The target is a bacterial cupin, a protein built around a β-barrel, and the binder is a nanobody. The site combines strands rich in hydrophobic side chains with loops carrying aromatic, polar and acidic ones.

Target sequence: MRITRKGEFPGFPGSPDNFTGDVTFTDIYMTDEPGRIVGGTVKFSAGARTHWHSHPFGQILIVTEGTGWTQCEGQERVEINEGDIITCPSDIRHWHGATSATGMTHIAVAEGIDGAYADWQEPVTDEQYLN

Starting nanobody: EVQLVESGGGLVQAGGFLRLSCELRGSSFSLYKDAWFRQAPGKEREFVAGMLSNGATEEFVKGRFTISRDNAKSTVYLQMSSLKPEDTAIYFCARAFGLFNNFHESEFPYWGRGTQVTVSS

Folding the sequences together gives this model.
């Protein structure tokens, strides 16, 4: 059994290759082999969001603080709030992040194969983000 | 806890060879990507070579520097050949989770203390 205590993980910023605005990974968690689960606690400042991306095996988001937005390609942007659980289907392009006014923190959990957990694509434009 | 210990630096003549080692204590290769960066005096730290969790590599000093690993020894290597005085720098190994397929310095939370490489003309 492995326990990571609060504050033990040093954290790191999200790359502009995958995120717009200020994003911080405050924790990372994963199963050892043969497990394939990976997850992270991700903090978005106001206006920050992921690029468009998809997951080969889907993704679960759990909002732990604040208010955010999410959108699957072809659907309307939706507000997500503290305590909400979002199940993102496999191979559907989506994005998620904070609202333009407030920050948001969520847990994200996904499954991968051979180190491939997501297919990261183009930035979400301000027009798409503000809808 | 992830700990990185570099070794193998030193003084070498131009045209020479050197192999740097980075021992990756307390961690496994399957979840992480590993990279070498270098920093010359008065310059910004720059990417040198990296290896994704699946073993795929990227090498910035094309044709002269090669990254490899030995899973049984928990060690990542930088094989340096045809060394030039401009390769003089402190070389750092770094480790990050393999969430993204790039080697941006800002994504690496774990760093070694560095090992000095000095190439004389």
């Amino acid at each position: 059994m492995r326990i990571t205590r609060k504050g033990e993980f040093p954290g790191f910023p999200g790359s502009p290759d995958n995120f717009t605005g200020d994003v911080t990974f405050t924790d990372i968690y994963m199963t050892d082999e043969p497990g394939r689960i990976v997850g992270g606690t991700v903090k978005f400042s106001a206006g920050a969001r992921t690029h468009w991306h998809s997951h080969p095996f889907g993704q679960i988001l759990i909002v732990t603080e604040g208010t955010g937005w999410t959108q699957c390609e072809g659907q309307e942007r939706v507000e997500i709030n503290e305590g909400d659980i979002i199940t993102c289907p496999s191979d559907i392009r989506h994005w998620h992040g904070a609202t333009s006014a407030t920050g948001m923190t969520h847990i994200a959990v996904a499954e991968g194969i051979d180190g491939a957990y997501a297919d990261w694509q183009e930035p979400v434009t301000d027009e798409q983000y503000l809808n | 806890e992830v700990q990185l210990v570099e070794s193998g630096g030193g003084l070498v003549q131009a045209g020479g060879f050197l192999r740097l080692s980075c021992e990756l204590r307390g961690s496994s290769f399957s979840l992480y990507k590993d990279a070498w960066f270098r920093q010359a005096p008065g310059k910004e730290r720059e990417f040198v070579a990296g290896m994704l969790s699946n073993g795929a590599t990227e090498e910035f000093v094309k044709g002269r520097f090669t990254i490899s690993r030995d899973n049984a020894k928990s060690t990542v290597y930088l094989q340096m050949s045809s060394l030039k005085p401009e390769d003089t720098a402190i070389y750092f190994c770094a480790r990050a989770f393999g969430l993204f397929n790039n080697f941006h310095e800002s994504e690496f939370p774990y760093w070694g203390r560095g090992t000095q490489v000095t190439v004389s003309s």

All structures and effects described here are unverified predictions from a structural model. Residues are numbered sequentially along each chain, without an antibody numbering scheme. Substitutions are always in the binder, and each design is compared with the parent sequence, the best so far.

What does p.Leu31Ile + p.Asn102Pro do to affinity for the target? The binder's Leu31, in CDR1, rests on target Met30, while Asn102, in CDR3, only grazes target Ser15, Asp17 and Asn18.

Predicted affinity falls, and the pair is dropped. The model finds no reliable pose. Isoleucine branches near the backbone and proline restricts it, so either could disturb its loop.

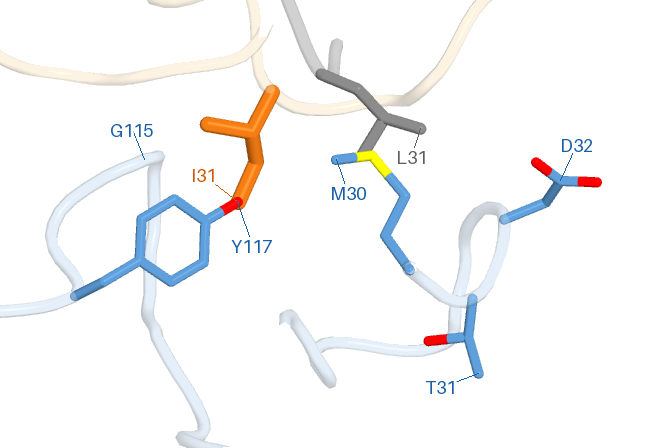
p.Leu31Ile laid onto the parent's pose near target Met30, with the old side chain gray, the new one orange and target residues blue. Each close-up shows one of several predicted models, with close polar atoms joined by dashes; some don't hold up in repeat predictions, and the text doesn't count them.

Would p.Leu31Phe + p.Leu99Ile bind less well than the parent sequence? Leu31 touches target Met30, and Leu99, in CDR3, lies against target Phe25 and Ile28.

No, it is predicted to bind better and becomes the parent. Phe31 reaches target Met30, Arg36, Val38, Gly112 and Gly115. Ile99 contacts target Ile28 and Tyr117, with a backbone hydrogen bond to the latter. Binder Ser30 also gains hydrogen bonds to the target backbone. The ring may fill space that leucine leaves empty, though the substitutions are not separated here.

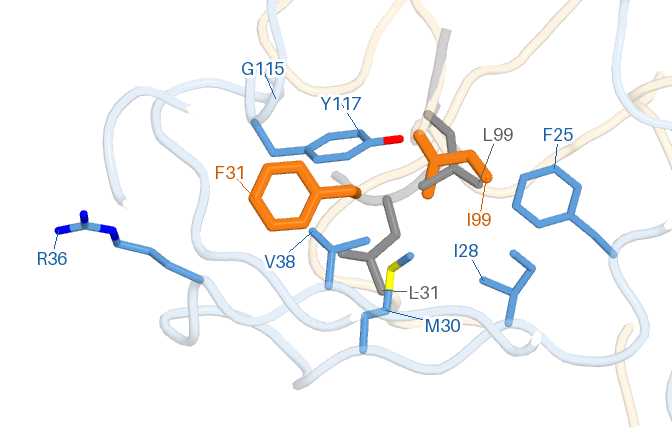
p.Leu31Phe + p.Leu99Ile among target Ile28, Met30, Val38 and Tyr117.

Could p.Phe29Trp give a tighter hold? Phe29, in CDR1, leans on target Met30.

No, the modelled hold stays similar, and Phe29 remains. Tryptophan keeps the same partner, so its larger ring seems to add little, and binder Ser106 loses touch with target Pro13.

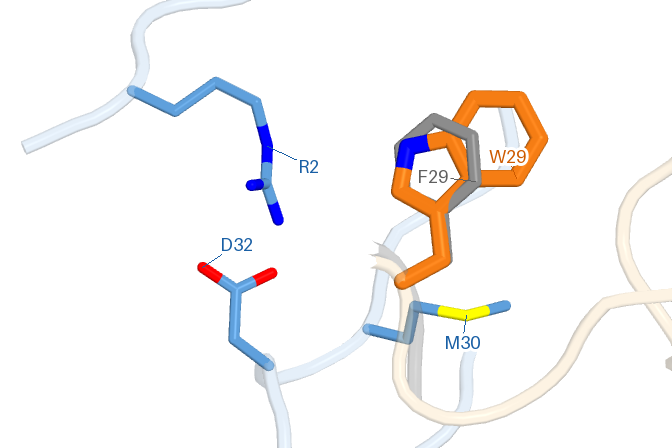
p.Phe29Trp beside target Met30.

Would you expect p.Phe100Met + p.Ser106Arg to destabilise the complex? In CDR3, Phe100 nestles among target Asn18, Phe19, Phe25 and Trp120, and Ser106 touches target Pro13.

Yes, the complex is likely destabilised, so the parent stands. Met100 adds target Ser15 but loses Trp120, while Arg106 reaches target Pro13 and Pro16. A flexible chain may replace a ring poorly in this aromatic pocket, although arginine could also contribute.

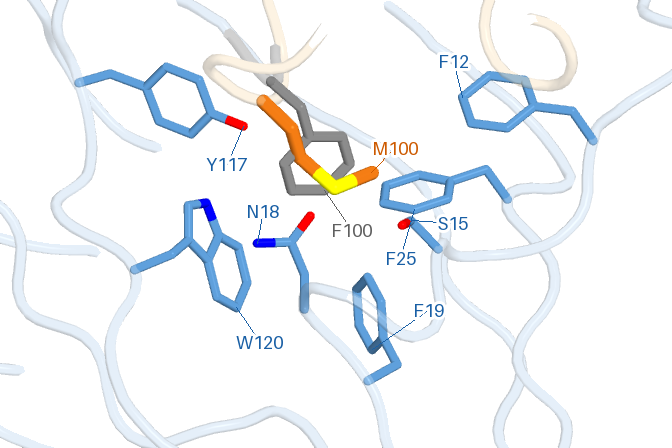
p.Phe100Met near target Phe19, Phe25 and Trp120.

What does p.Glu107Asp do to affinity? Glu107, in CDR3, lies against target Phe12.

It lowers predicted affinity, and glutamate stays. No dependable pose emerges. Aspartate keeps the charge but is a methylene shorter, which suggests that length matters beside the target's ring.

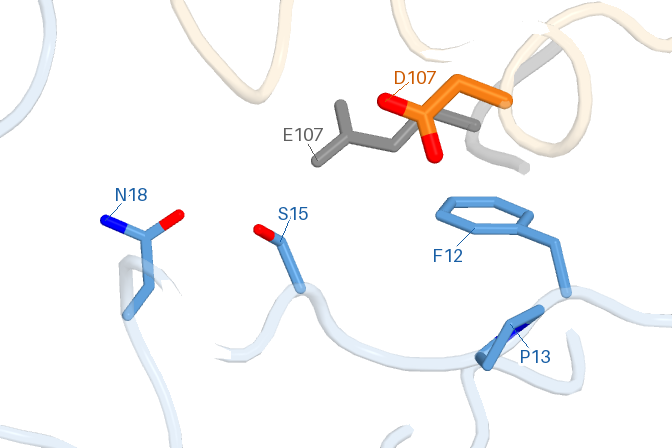
p.Glu107Asp near target Phe12 and Pro13.

Would p.Phe100Thr + p.Ser106Ala bind less well than the parent? Phe100 occupies the target's aromatic pocket, with Ser106 on target Pro13.

Yes, less well in the model, and neither is kept. Ala106 preserves the proline contact, but Thr100 merely brushes target Asn18 and Tyr117. Small, polar threonine probably leaves the pocket unfilled.

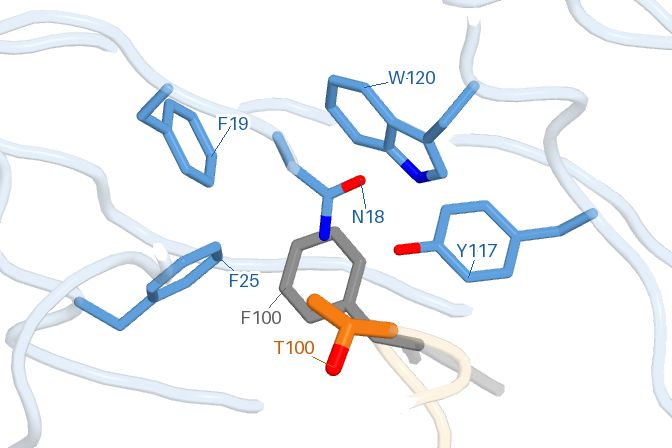
p.Phe100Thr with target Asn18, Phe19, Phe25, Tyr117 and Trp120.

Could p.Ser53Gly + p.Phe100Val tighten the hold? Ser53, in CDR2, has no stable partner on the target, whereas Phe100 sits in the aromatic pocket.

No, the predicted hold is far looser, and the design is discarded. Its placement is uncertain. Valine is hydrophobic but may be too short for the pocket, and glycine could make CDR2 more mobile.

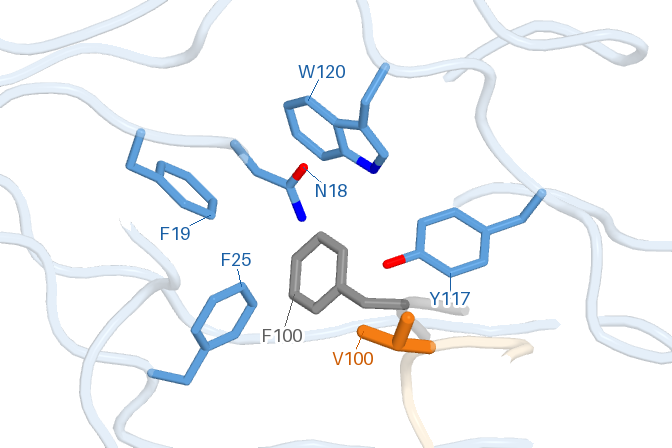
p.Phe100Val near target Phe19, Phe25 and Trp120.

Would you expect p.Ser30Arg + p.Glu107Trp to destabilise the complex? Ser30, in CDR1, touches target Asp32 and hydrogen-bonds to the backbone of target Thr31, Asp32, Glu33 and Gly35. Glu107 meets target Phe12.

Yes, it is likely destabilised by a wide margin, leaving the parent unchanged. The model cannot place the binder with confidence. Both replacements are bulkier, and either might crowd its surroundings.

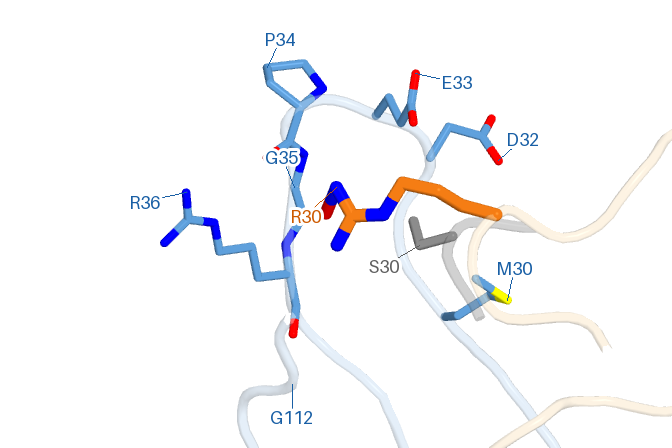
p.Ser30Arg beside the target stretch from Asp32 to Arg36.

What does p.Asn54Leu + p.Phe100Tyr do to affinity? Asn54, in CDR2, hydrogen-bonds to the backbone of target Asp114, and Phe100 contacts target Asn18, Phe19, Phe25 and Trp120.

Computed affinity drops, so both are set aside. There is no trustworthy pose to inspect. Leucine's side chain cannot hydrogen-bond, and tyrosine brings a hydroxyl to a largely nonpolar pocket; either could be responsible.

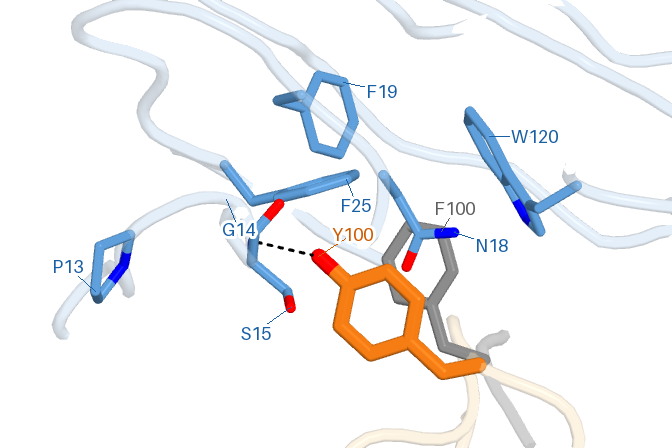
p.Phe100Tyr among target Asn18, Phe19, Phe25 and Trp120.

Would p.Phe97Pro bind less well than the parent? Phe97, early in CDR3, presses against target Phe9, Ile28 and Met30.

No, it is predicted to bind better and is carried forward. Pro97 keeps target Phe9 and Ile28 and trades Met30 for Phe12. Binder Pro109 now meets target Phe12, and binder Tyr110 meets target Phe9 and Pro10. CDR1 gives up a hydrogen bond to target Asp32 and its contact with Arg36. Compact, rigid proline may let CDR3 settle closer to the target's aromatic loop.

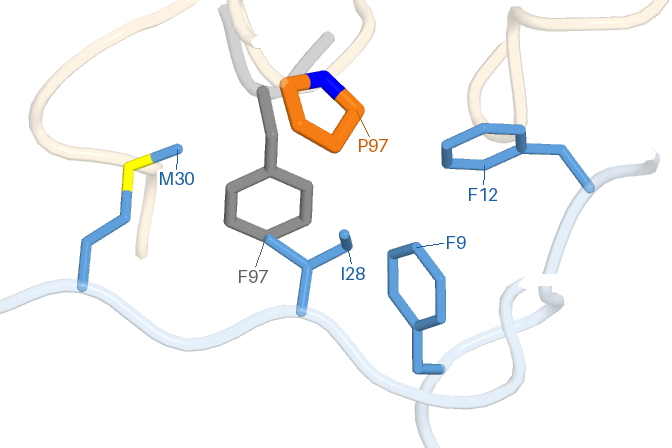
p.Phe97Pro with target Phe9, Phe12, Ile28 and Met30.

Could p.Ser27Tyr + p.His104Tyr give a tighter hold? Ser27, in CDR1, scarcely reaches target Arg2. His104, in CDR3, rests on target Asp17 and hydrogen-bonds to it.

Yes, the modelled hold is tighter, and this becomes the parent. Tyr27 lies against target Arg2, while Tyr104 retains the Asp17 hydrogen bond and adds target Ser15. Tyrosine offers a broad face and a hydroxyl, which plausibly suit these polar residues, but the gain cannot be assigned to either position.

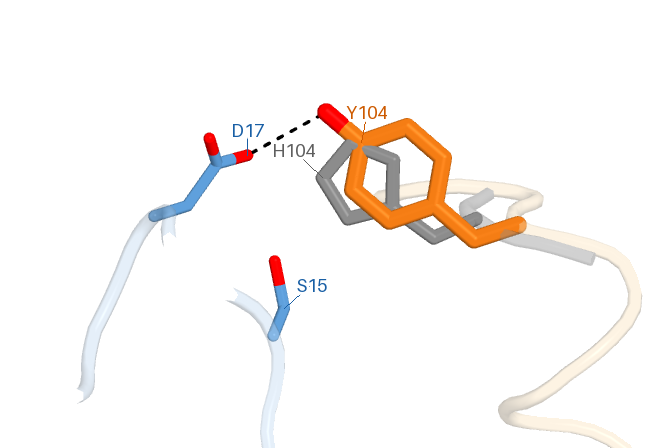
p.His104Tyr beside target Ser15 and Asp17.

Would you expect p.Ile99Leu to destabilise the complex? In the current parent, Ile99 contacts target Phe25.

No, stability likely stays the same, and isoleucine is retained. Leu99 instead touches target Met30 and Tyr117, with a backbone hydrogen bond to Tyr117. Either isomer seems to suit this hydrophobic surface. That hints that Phe31 drove the earlier paired gain, although the background has since changed.

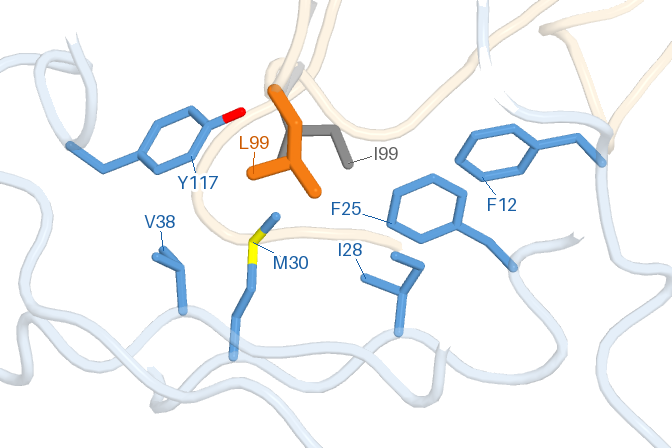
p.Ile99Leu near target Phe25, Met30 and Tyr117.

What does p.Ser30Arg alone do to affinity? Ser30 now touches target Met30 and hydrogen-bonds to the backbone of target Thr31.

It raises predicted affinity and joins the parent sequence. Arg30 stretches along target Glu33 and Pro34 and hydrogen-bonds to the backbone of Gly35, while binder Ile99 shifts from target Phe25 to Ile28. A long, positive side chain plausibly suits this acidic loop, though no salt bridge is seen. The earlier loss with arginine may therefore reflect Trp107, or the different parent.

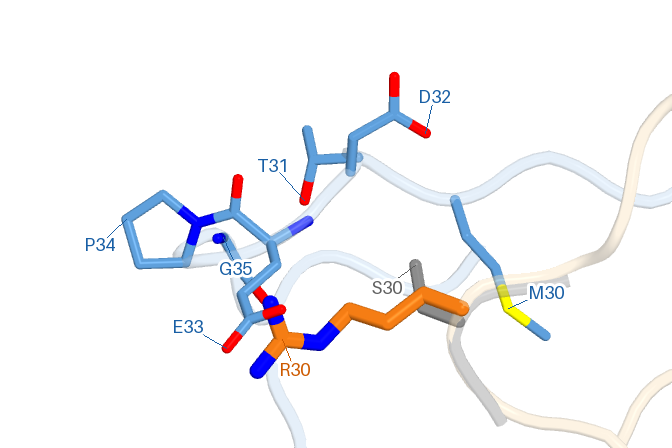
p.Ser30Arg alongside target Glu33, Pro34 and Gly35.

Would p.Tyr104Trp bind less well than the parent? Tyr104 contacts target Ser15 and Asp17 and hydrogen-bonds to the latter.

Yes, it is expected to bind less well, so tyrosine stays. Trp104 still touches target Asp17 but loses the hydrogen bond and Ser15, and binder Pro97 parts from target Phe9. Histidine and tyrosine both make that bond, so the larger indole may position its donor poorly.

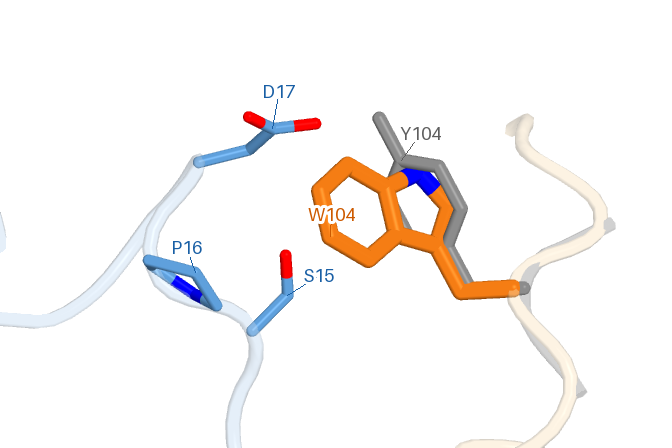
p.Tyr104Trp near target Ser15, Pro16 and Asp17.

Could p.Ala56Lys + p.Ser106Met tighten the hold? Ala56, in CDR2, makes no lasting target contact, and Ser106 touches target Pro13.

No, the predicted hold stays similar, and neither is adopted. Lys56 finds no steady partner either. Met106 keeps target Pro13 and adds Ser15, and binder Arg30 picks up target Asp32, but these extra contacts bring no evident benefit.

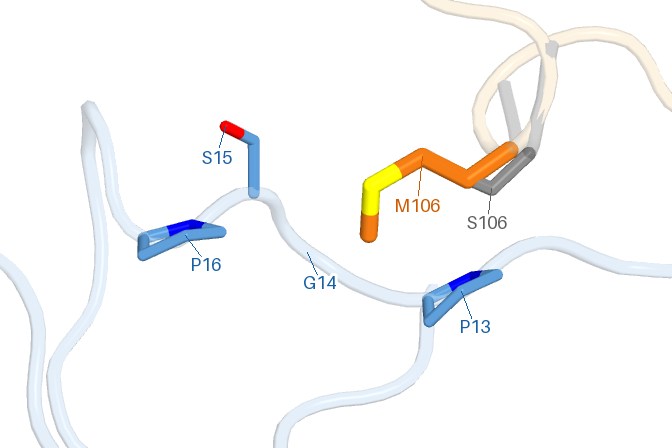
p.Ser106Met beside target Pro13 and Ser15.

The best design overall carries p.Ser27Tyr + p.Ser30Arg + p.Leu31Phe + p.Phe97Pro + p.Leu99Ile + p.His104Tyr. It is predicted to bind far better than the starting nanobody, with a confidently modelled interface.

Final sequence: EVQLVESGGGLVQAGGFLRLSCELRGYSFRFYKDAWFRQAPGKEREFVAGMLSNGATEEFVKGRFTISRDNAKSTVYLQMSSLKPEDTAIYFCARAPGIFNNFYESEFPYWGRGTQVTVSS

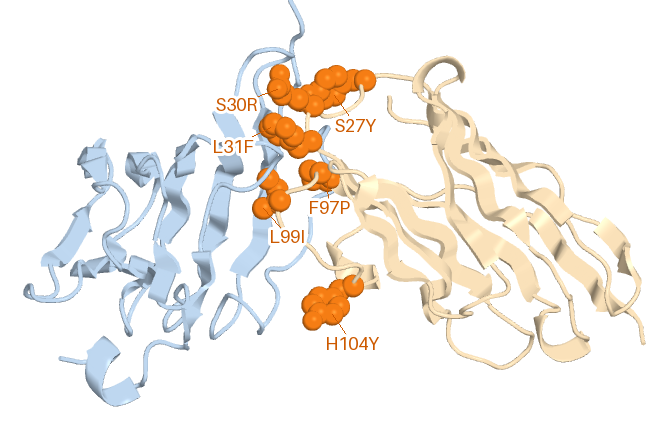
The final complex, with the target pale blue, the binder pale orange and side chains that differ from the start as orange spheres.

So what does this target want from a binder? The predictions favor hydrophobic coverage from CDR1 and CDR3. Binder Phe100 fills the pocket formed by target Phe19, Phe25 and Trp120, and Phe31 covers target Met30 and Val38. Position 29 accepts phenylalanine or tryptophan, and position 99 isoleucine or leucine. Proline at 97 suits the surface around target Phe9, which binder Pro109 and Tyr110 also cover.

Polar parts of the site favor side chains combining reach with hydrogen bonding: binder Arg30 along the acidic loop and Tyr104 at target Asp17. Tyr27 against target Arg2 may help too.

The predictions argue against shortening binder Glu107 or placing tryptophan at 104, and extra length at 56 and 106 brings no clear gain. Replacing Phe100 also looks risky: every design that does so fares worse, although each carries a second substitution.